# Mutations in a minibinder against a bacterial peptidase M15A domain protein

The target was a bacterial peptidase M15A C-terminal domain-containing protein.

Target sequence: MGNLSAHFSREEFACPCGCGLCEPKKELVDLLEEMRKTLGAPVRINSGLRCEAHNQAVGGKDSSAHLCGEAADVSAEGGEKLFSAARAGFLAGAKRIGIGKNFVHVDVSGALPSPRLWTY

Starting binder sequence: SEKQEELAERLYDMIGKLGKMLNKIEEAEEITEELDEEIDELIEEAEELAEEASEQEEMSEELEFELMLAAVLIEIVKQAREEKKKEQAKKQ

Structure prediction before any mutation:
Amino acid sequence: MGNLSAHFSREEFACPCGCGLCEPKKELVDLLEEMRKTLGAPVRINSGLRCEAHNQAVGGKDSSAHLCGEAADVSAEGGEKLFSAARAGFLAGAKRIGIGKNFVHVDVSGALPSPRLWTY
Amino acid sequence: SEKQEELAERLYDMIGKLGKMLNKIEEAEEITEELDEEIDELIEEAEELAEEASEQEEMSEELEFELMLAAVLIEIVKQAREEKKKEQAKKQ
């Protein structure tokens, strides 16, 4: 049992800079719990909350959903896991899905425009 | 519709096969003639299924997503094969 939900805790979403940002939106945590159910396996968060400084350091957009706790990059090593994680995000209701080489970005932002699916 | 659900399930199965092939290409020391033929056959099968799905006039959201995902994965498999062949040539 995590401190945010059955399987997720604040520490998994913490901004790496040490600023203290670690609280994702409930909608995002709910999405990730549904993805976990679909995948049948633990979901590792590579990136959750980002402060403005860290977001700029990693090349993120000013309007990034990571800034407001609406996005997570989930680990997905290998092609089979990569695309099954993307599908799990879609089925769980993710509004926008980004497919990286070894991670999938999912977010619940209603304010950010399409596309719904992209690659990096 | 029942047809679209069937196509979405077939696309999902194909995405799994393409993902496994991508892993196989990345792990291979070289693209042998046998592996190259396996990749061609899988891509042909995947492209035929994608074409069949694209003929639906009003796709459900699920079918549309599965089709886009398959199309992306087909291209990634093609690129992975070409990159592996370039690595082989450099080692020669």

All structures and outcomes below were computed, and none has been tested experimentally.

## Trial 1: Glu61 to Ala

The model suggested that mutating binder Glu61 to Ala hindered recognition of the target. The glutamate, in helix 3, had only grazed target Phe90, yet the mutant could not be placed with confidence. So marginal a contact did not explain the loss. The starting design remained the baseline.

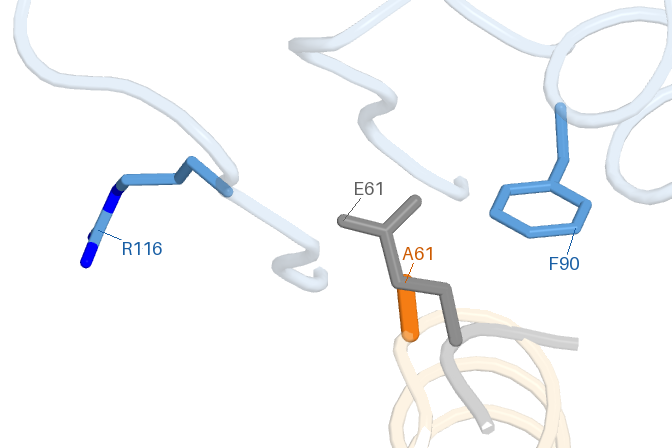
Glu61 to Ala with target Phe90 and Arg116, showing the old side chain in gray, the new one in orange and target residues in blue. Here and below, any dashes link polar atoms that lie close in one sampled model; some don't hold up in repeat predictions, and the text doesn't count them.

## Trial 2: Lys20 to Glu

We read the prediction for binder Lys20 to Glu as a loss for binding. The lysine, in helix 1, had rested against target Glu80, and the mutant had no reliable placement. Setting one negative charge beside another probably caused repulsion. Lys20 was retained.

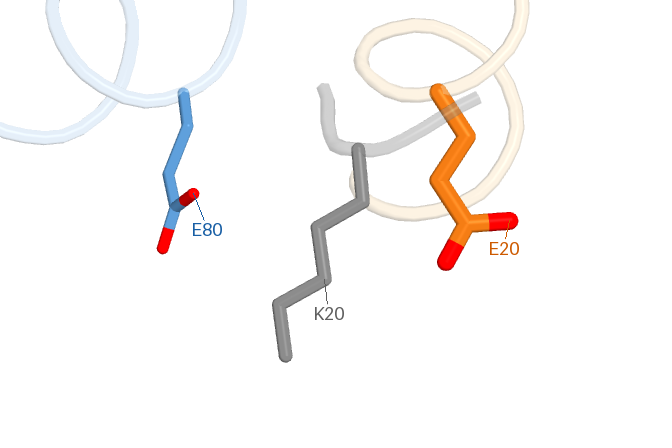
Lys20 to Glu with target Glu80.

## Trial 3: Glu62 to Ser and Leu73 to Phe

With Glu62 changed to Ser and Leu73 to Phe, both in binder helix 3, predicted recognition improved. Ser62 gave up the glutamate's salt bridge to target Arg87 and made no lasting contact. Leu73 had packed against target Phe83, whereas Phe73 reached Leu82 as well. Elsewhere, binder Asn23 gained a hydrogen bond to target Glu80, and binder Phe65 lost contact with target Ile97.

The larger ring may have covered the nonpolar surface better, but neither mutation was tested alone, so the credit could not be assigned. The double mutant became the baseline.

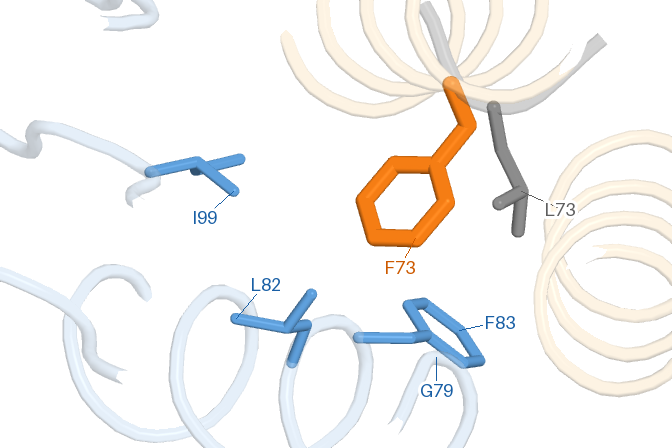
Leu73 to Phe with target Gly79, Leu82, Phe83 and Ile99.

## Trial 4: Leu69 to Val

Binding was modelled for binder Leu69 to Val, which hurt it severely. From helix 3, the leucine had contacted both Phe83 and Leu117 of the target, while the mutant yielded no dependable complex. Valine is also hydrophobic, but it was probably too short to span these residues, and its branching near the backbone suits helices less well. The mutation was discarded.

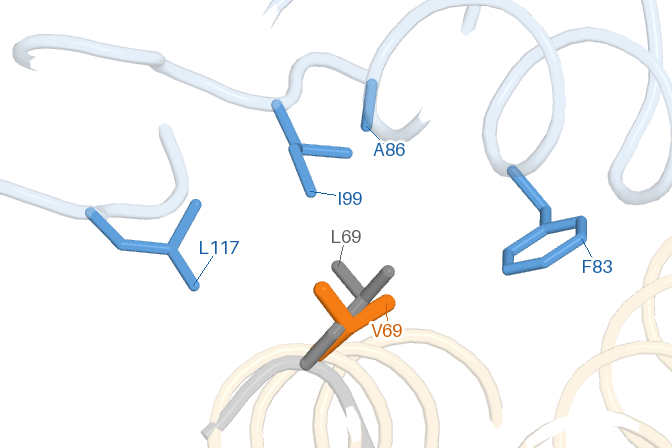
Leu69 to Val with target Phe83, Ala86, Ile99 and Leu117.

## Trial 5: Phe65 to Val

For binder Phe65 to Val, the computed consequence was much worse binding. The ring, in helix 3, had lain against target Arg87 and Phe90, and without it the binding arrangement was uncertain. A broad aromatic face can pack against both an arginine and another ring, which a small side chain presumably could not reproduce. Phe65 was kept.

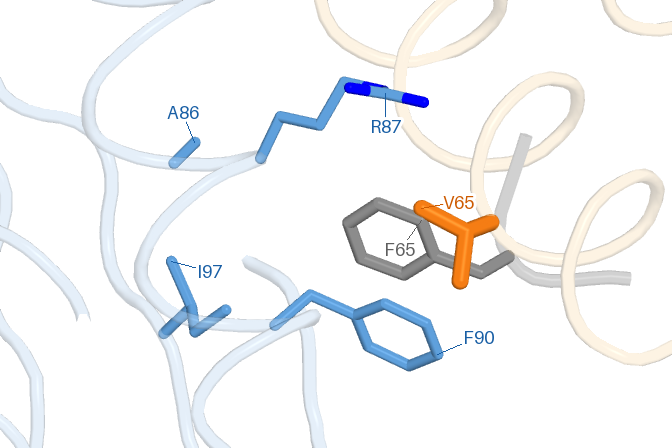
Phe65 to Val with target Ala86, Arg87, Phe90 and Ile97.

## Trial 6: Gly19 to Asn

The model indicated that binder Gly19 to Asn greatly hindered recognition. The glycine, in helix 1, had lightly touched target Gly79 and Glu80, and the mutant found no convincing position on the target. The gap here may have been too narrow for a polar amide side chain. The baseline was unchanged.

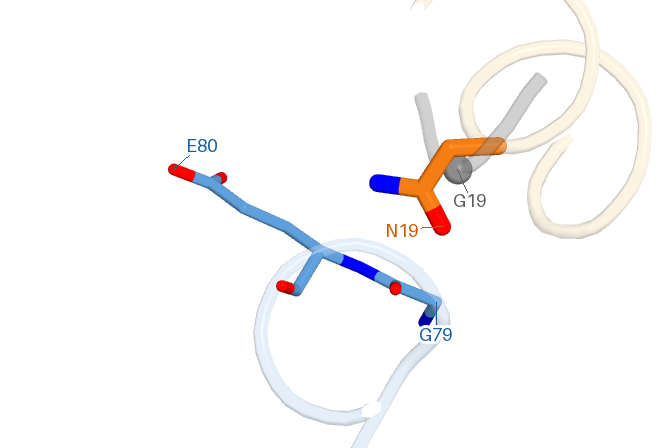
Gly19 to Asn with target Gly79 and Glu80.

## Trial 7: Glu61 to Ile

In our reading, binder Glu61 to Ile was a loss for predicted binding. The isoleucine packed against target Phe90, which the glutamate had only brushed, and a salt bridge appeared between binder Glu83 and target Lys101. These gains did not account for the outcome. Since alanine had also fared worse, the glutamate's charge may have mattered more than nonpolar contact. Glu61 was retained.

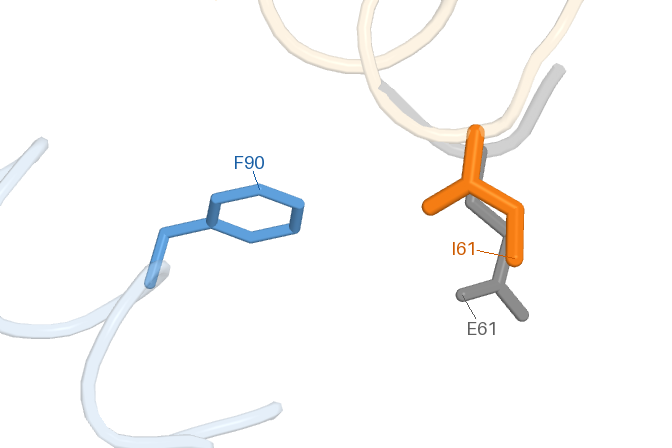
Glu61 to Ile with target Phe90.

## Trial 8: Val72 to Trp

When binder Val72 was changed to Trp, predicted recognition deteriorated sharply. The valine, in helix 3, had packed against Leu117 on a target strand, but the tryptophan variant could not be positioned reliably. The bulky indole probably did not fit where the helix met the strand. It was not carried forward.

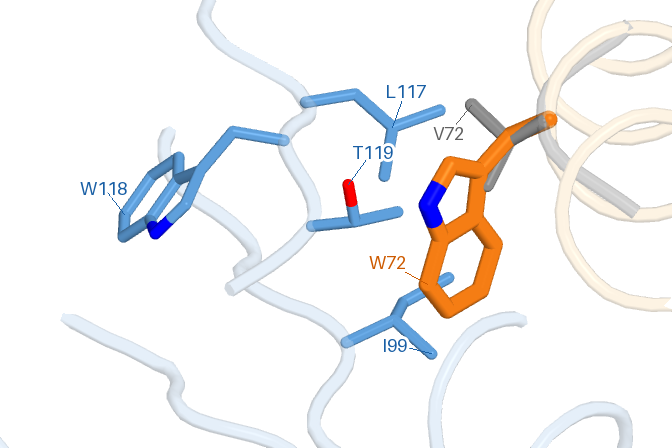
Val72 to Trp, laid onto the baseline pose, with target Ile99, Leu117, Trp118 and Thr119.

## Trial 9: Phe65 to Ala and Glu66 to Asn

Binding was computed for binder Phe65 to Ala together with Glu66 to Asn, a combination that hurt it greatly. In the baseline, Phe65 packed against target Arg87 and Phe90, and Glu66 formed a salt bridge with the same arginine. With both ring and charge removed, no trustworthy complex emerged. Trial 5 suggested that losing the ring could have sufficed, so the contribution of Glu66 remained unresolved. Both mutations were dropped.

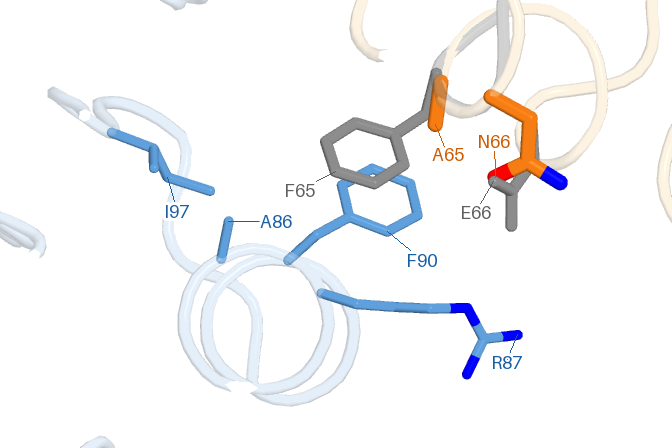
Phe65 to Ala and Glu66 to Asn, laid onto the baseline pose, with target Ala86, Arg87, Phe90 and Ile97.

## Trial 10: Gly16 to Ser

For binder Gly16 to Ser, the modelled consequence was better binding. The glycine, in helix 1, had scarcely reached target Phe83, whereas the serine packed against it. A small side chain may have filled spare room beside the ring, and replacing a flexible glycine may also have steadied the helix. This variant became the baseline.

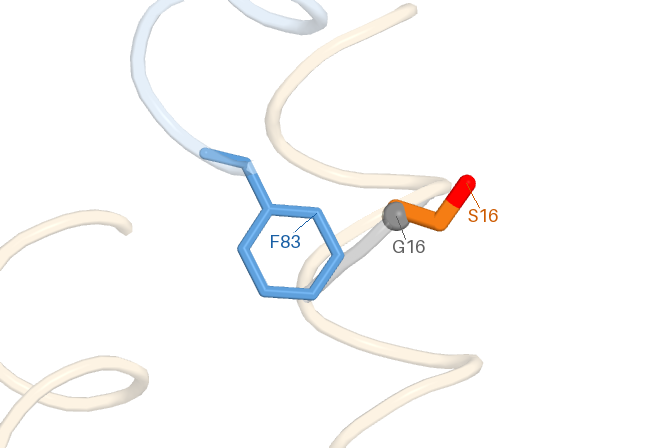
Gly16 to Ser with target Phe83.

## Trial 11: Ser16 to Ile

The model suggested that binder Ser16 to Ile strongly hindered recognition. Both residues packed against target Phe83, so the contacts alone did not explain the difference. One reading consistent with glycine, serine and isoleucine was that the site had room for a small side chain but not a larger, branched one. Ser16 was kept.

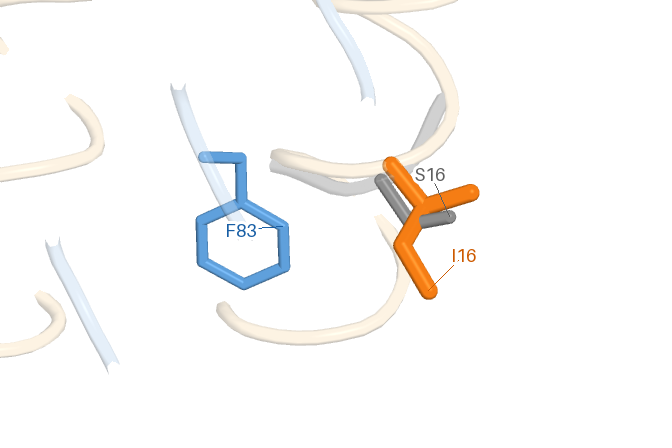
Ser16 to Ile with target Phe83.

## Trial 12: Glu61 to Leu and Ile76 to Ala

We took binder Glu61 to Leu combined with Ile76 to Ala to be a large loss for predicted binding. At opposite ends of the helix 3 contact surface, Glu61 had grazed target Phe90 and Ile76 had packed against target Thr119. The double mutant had no well-supported placement. Other nonpolar replacements of Glu61 had already fared worse, and shortening Ile76 may have added to the damage, although the effects were not separated. Neither mutation was adopted.

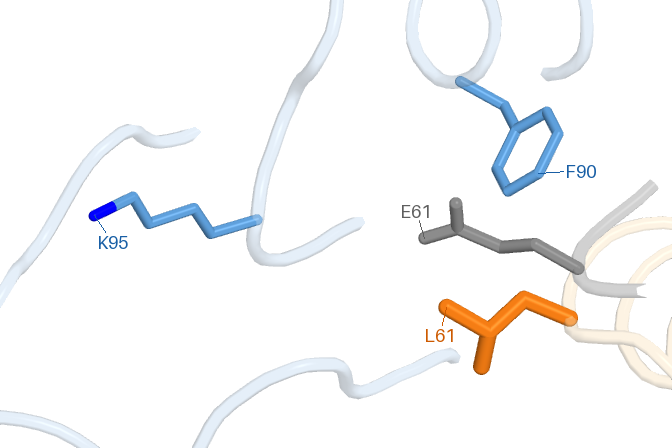
Glu61 to Leu with target Phe90 and Lys95.

## Trial 13: Gly19 to Ala

Once binder Gly19 was changed to Ala, predicted recognition improved. The glycine's faint contacts with target Gly79 and Glu80 became definite packing. Binder Val72 also gained contacts with target Ile99 and Thr119, while binder Ser16 no longer packed against target Phe83, suggesting a small shift in seating. A methyl group appeared to fit a gap that asparagine could not, and alanine also favors helix formation. This variant became the baseline.

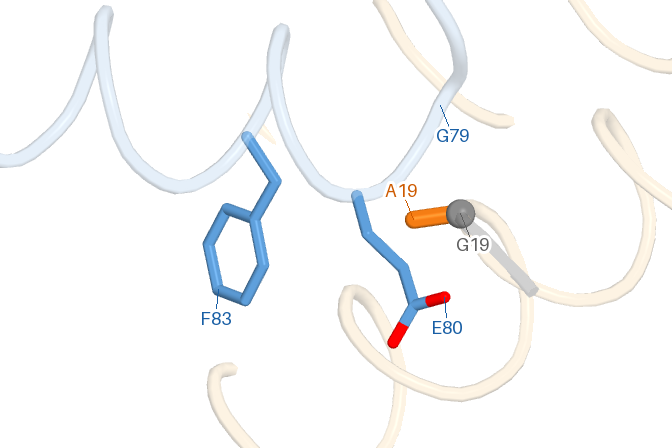
Gly19 to Ala with target Gly79, Glu80 and Phe83.

## Trial 14: Lys3 to Arg

Binding was modelled for binder Lys3 to Arg, which neither helped nor hurt appreciably. Near the start of helix 1, neither residue made a persistent contact with the target. An exchange that preserved charge away from the interface presumably had little to act on. The baseline kept Lys3.

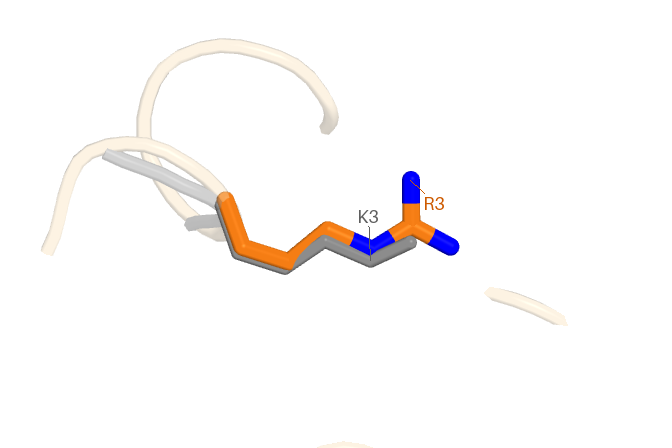
Lys3 to Arg, with no target residue close enough to be drawn.

## Trial 15: Phe73 to Asn

For binder Phe73 to Asn, the predicted consequence was far worse binding. The ring had packed against target Leu82 and Phe83, and the mutant could not be seated with confidence. A small polar amide was probably a poor partner for this hydrophobic patch, which both leucine and phenylalanine had been able to contact. Phe73 was retained.

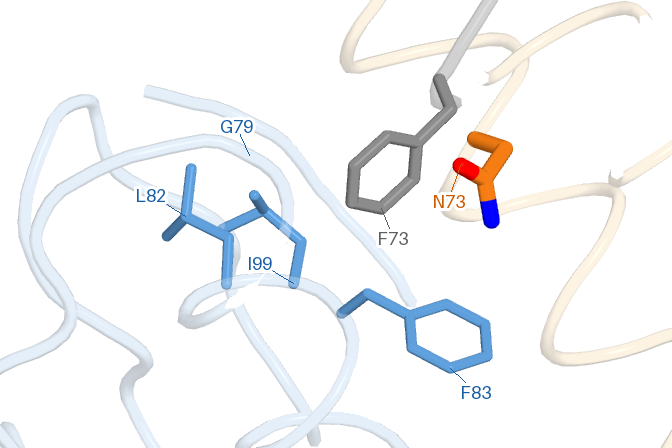
Phe73 to Asn with target Gly79, Leu82, Phe83 and Ile99.

## Trial 16: Leu22 to Trp

The model indicated that binder Leu22 to Trp hindered recognition. The leucine, in helix 1, had packed against target Gly79. Tryptophan kept that contact and reached target Leu82, but binder Val72 lost contact with target Ile99. The larger ring may have gained local contact at the expense of the overall fit. The mutation was discarded.

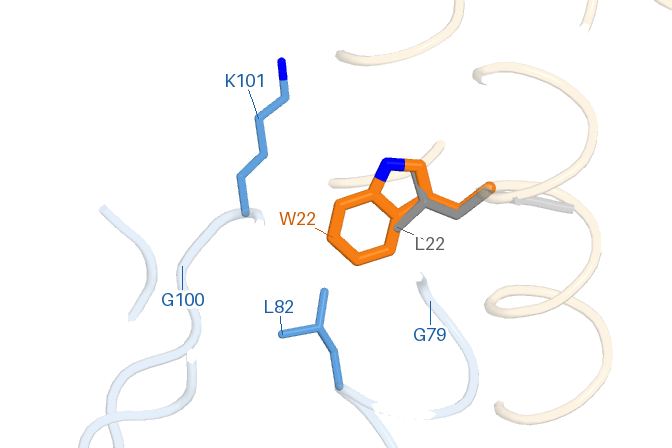
Leu22 to Trp with target Gly79, Leu82, Gly100 and Lys101.

## Trial 17: Ile15 to Leu

As we read the prediction, binder Ile15 to Leu made little difference to binding. Both isomers packed against target Phe83 from helix 1, so either hydrophobic shape appeared adequate. Binder Ala19 gained contact with that ring, while binder Val72 lost contact with target Ile99. Because the same loss occurred here without a clear penalty, it was unlikely to explain trial 16 by itself. Ile15 was kept.

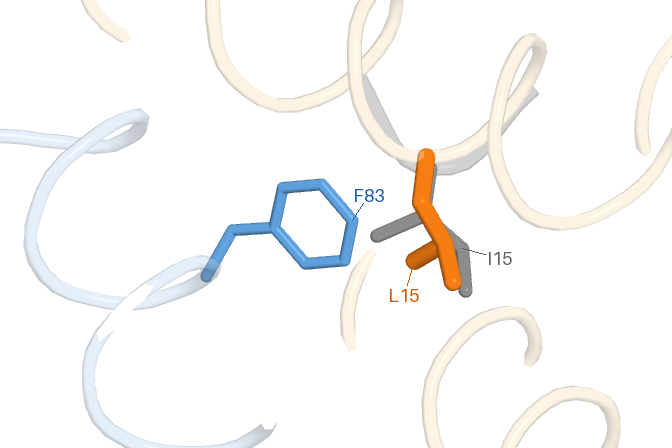
Ile15 to Leu with target Phe83.

## Trial 18: Tyr12 to Leu

With binder Tyr12 changed to Leu, predicted recognition continued essentially unaltered. Leucine preserved the tyrosine's packing from helix 1 against target Phe83 and Arg87, suggesting that neither the ring nor its hydroxyl was required. Binder Ser16 regained contact with target Phe83, and binder Glu66 lost its salt bridge to target Arg87. The baseline kept Tyr12.

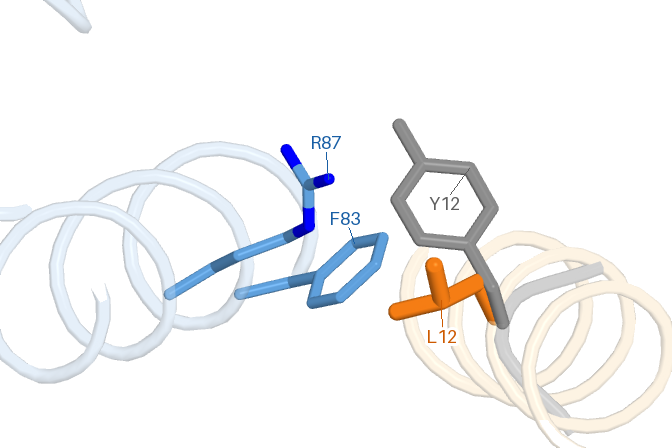
Tyr12 to Leu with target Phe83 and Arg87.

## Final design

The best design was the baseline established in trial 13, carrying Gly16 to Ser, Gly19 to Ala, Glu62 to Ser and Leu73 to Phe. It was predicted to bind far better than the starting design, and its interface was modelled with confidence.

Final binder sequence: SEKQEELAERLYDMISKLAKMLNKIEEAEEITEELDEEIDELIEEAEELAEEASEQEEMSESLEFELMLAAVFIEIVKQAREEKKKEQAKKQ

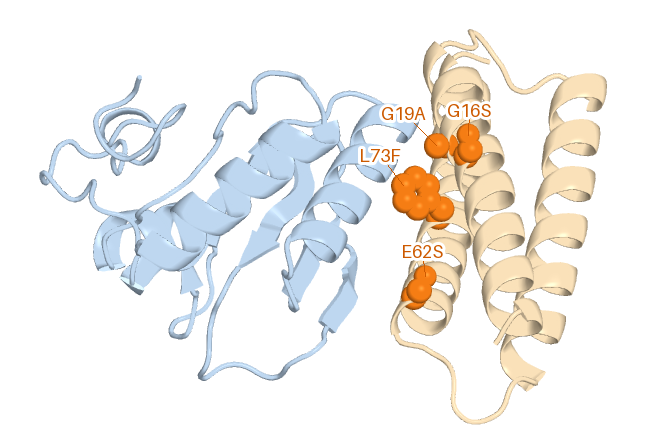
The final complex, with the target in pale blue, the binder in pale orange and side chains that differ from the start as orange spheres.

## What the predictions favored

The predictions favored a closely fitted hydrophobic surface centered on target Phe83, which was contacted by binder Tyr12, Ile15, Leu69 and Phe73. Binder helix 3 was the more sensitive to shortened side chains among the changes tried. It was best served by an aromatic ring at 65 against target Arg87 and Phe90, leucine's reach at 69, and a large nonpolar residue at 73 against target Leu82 and Phe83. Binder Met68, Val72 and Ile76 extended this surface over the target strands bearing Ile99, Leu117 and Thr119, with compact valine preferred to tryptophan at 72.

In binder helix 1, small side chains were favored where the target lay close: serine at 16 and alanine at 19 both did better than glycine. Positions 12 and 15 tolerated leucine.

Polar residues bordered this core. Binder Lys20 lay against target Glu80, and binder Asn23 formed hydrogen bonds with Glu80 and the backbone of target Gly79. In the final model, binder Glu61 formed a salt bridge with target Lys95, a possible reason why its nonpolar replacements fared worse. Binder Glu66 paired with target Arg87, although that bridge appeared dispensable in trial 18.

The predictions argued against a negative charge at binder position 20, removal of the charge at 61, shorter side chains at 65 and 69, a small polar residue at 73, and excess bulk at 16, 19, 22 or 72. Added contacts alone did not ensure better predicted binding.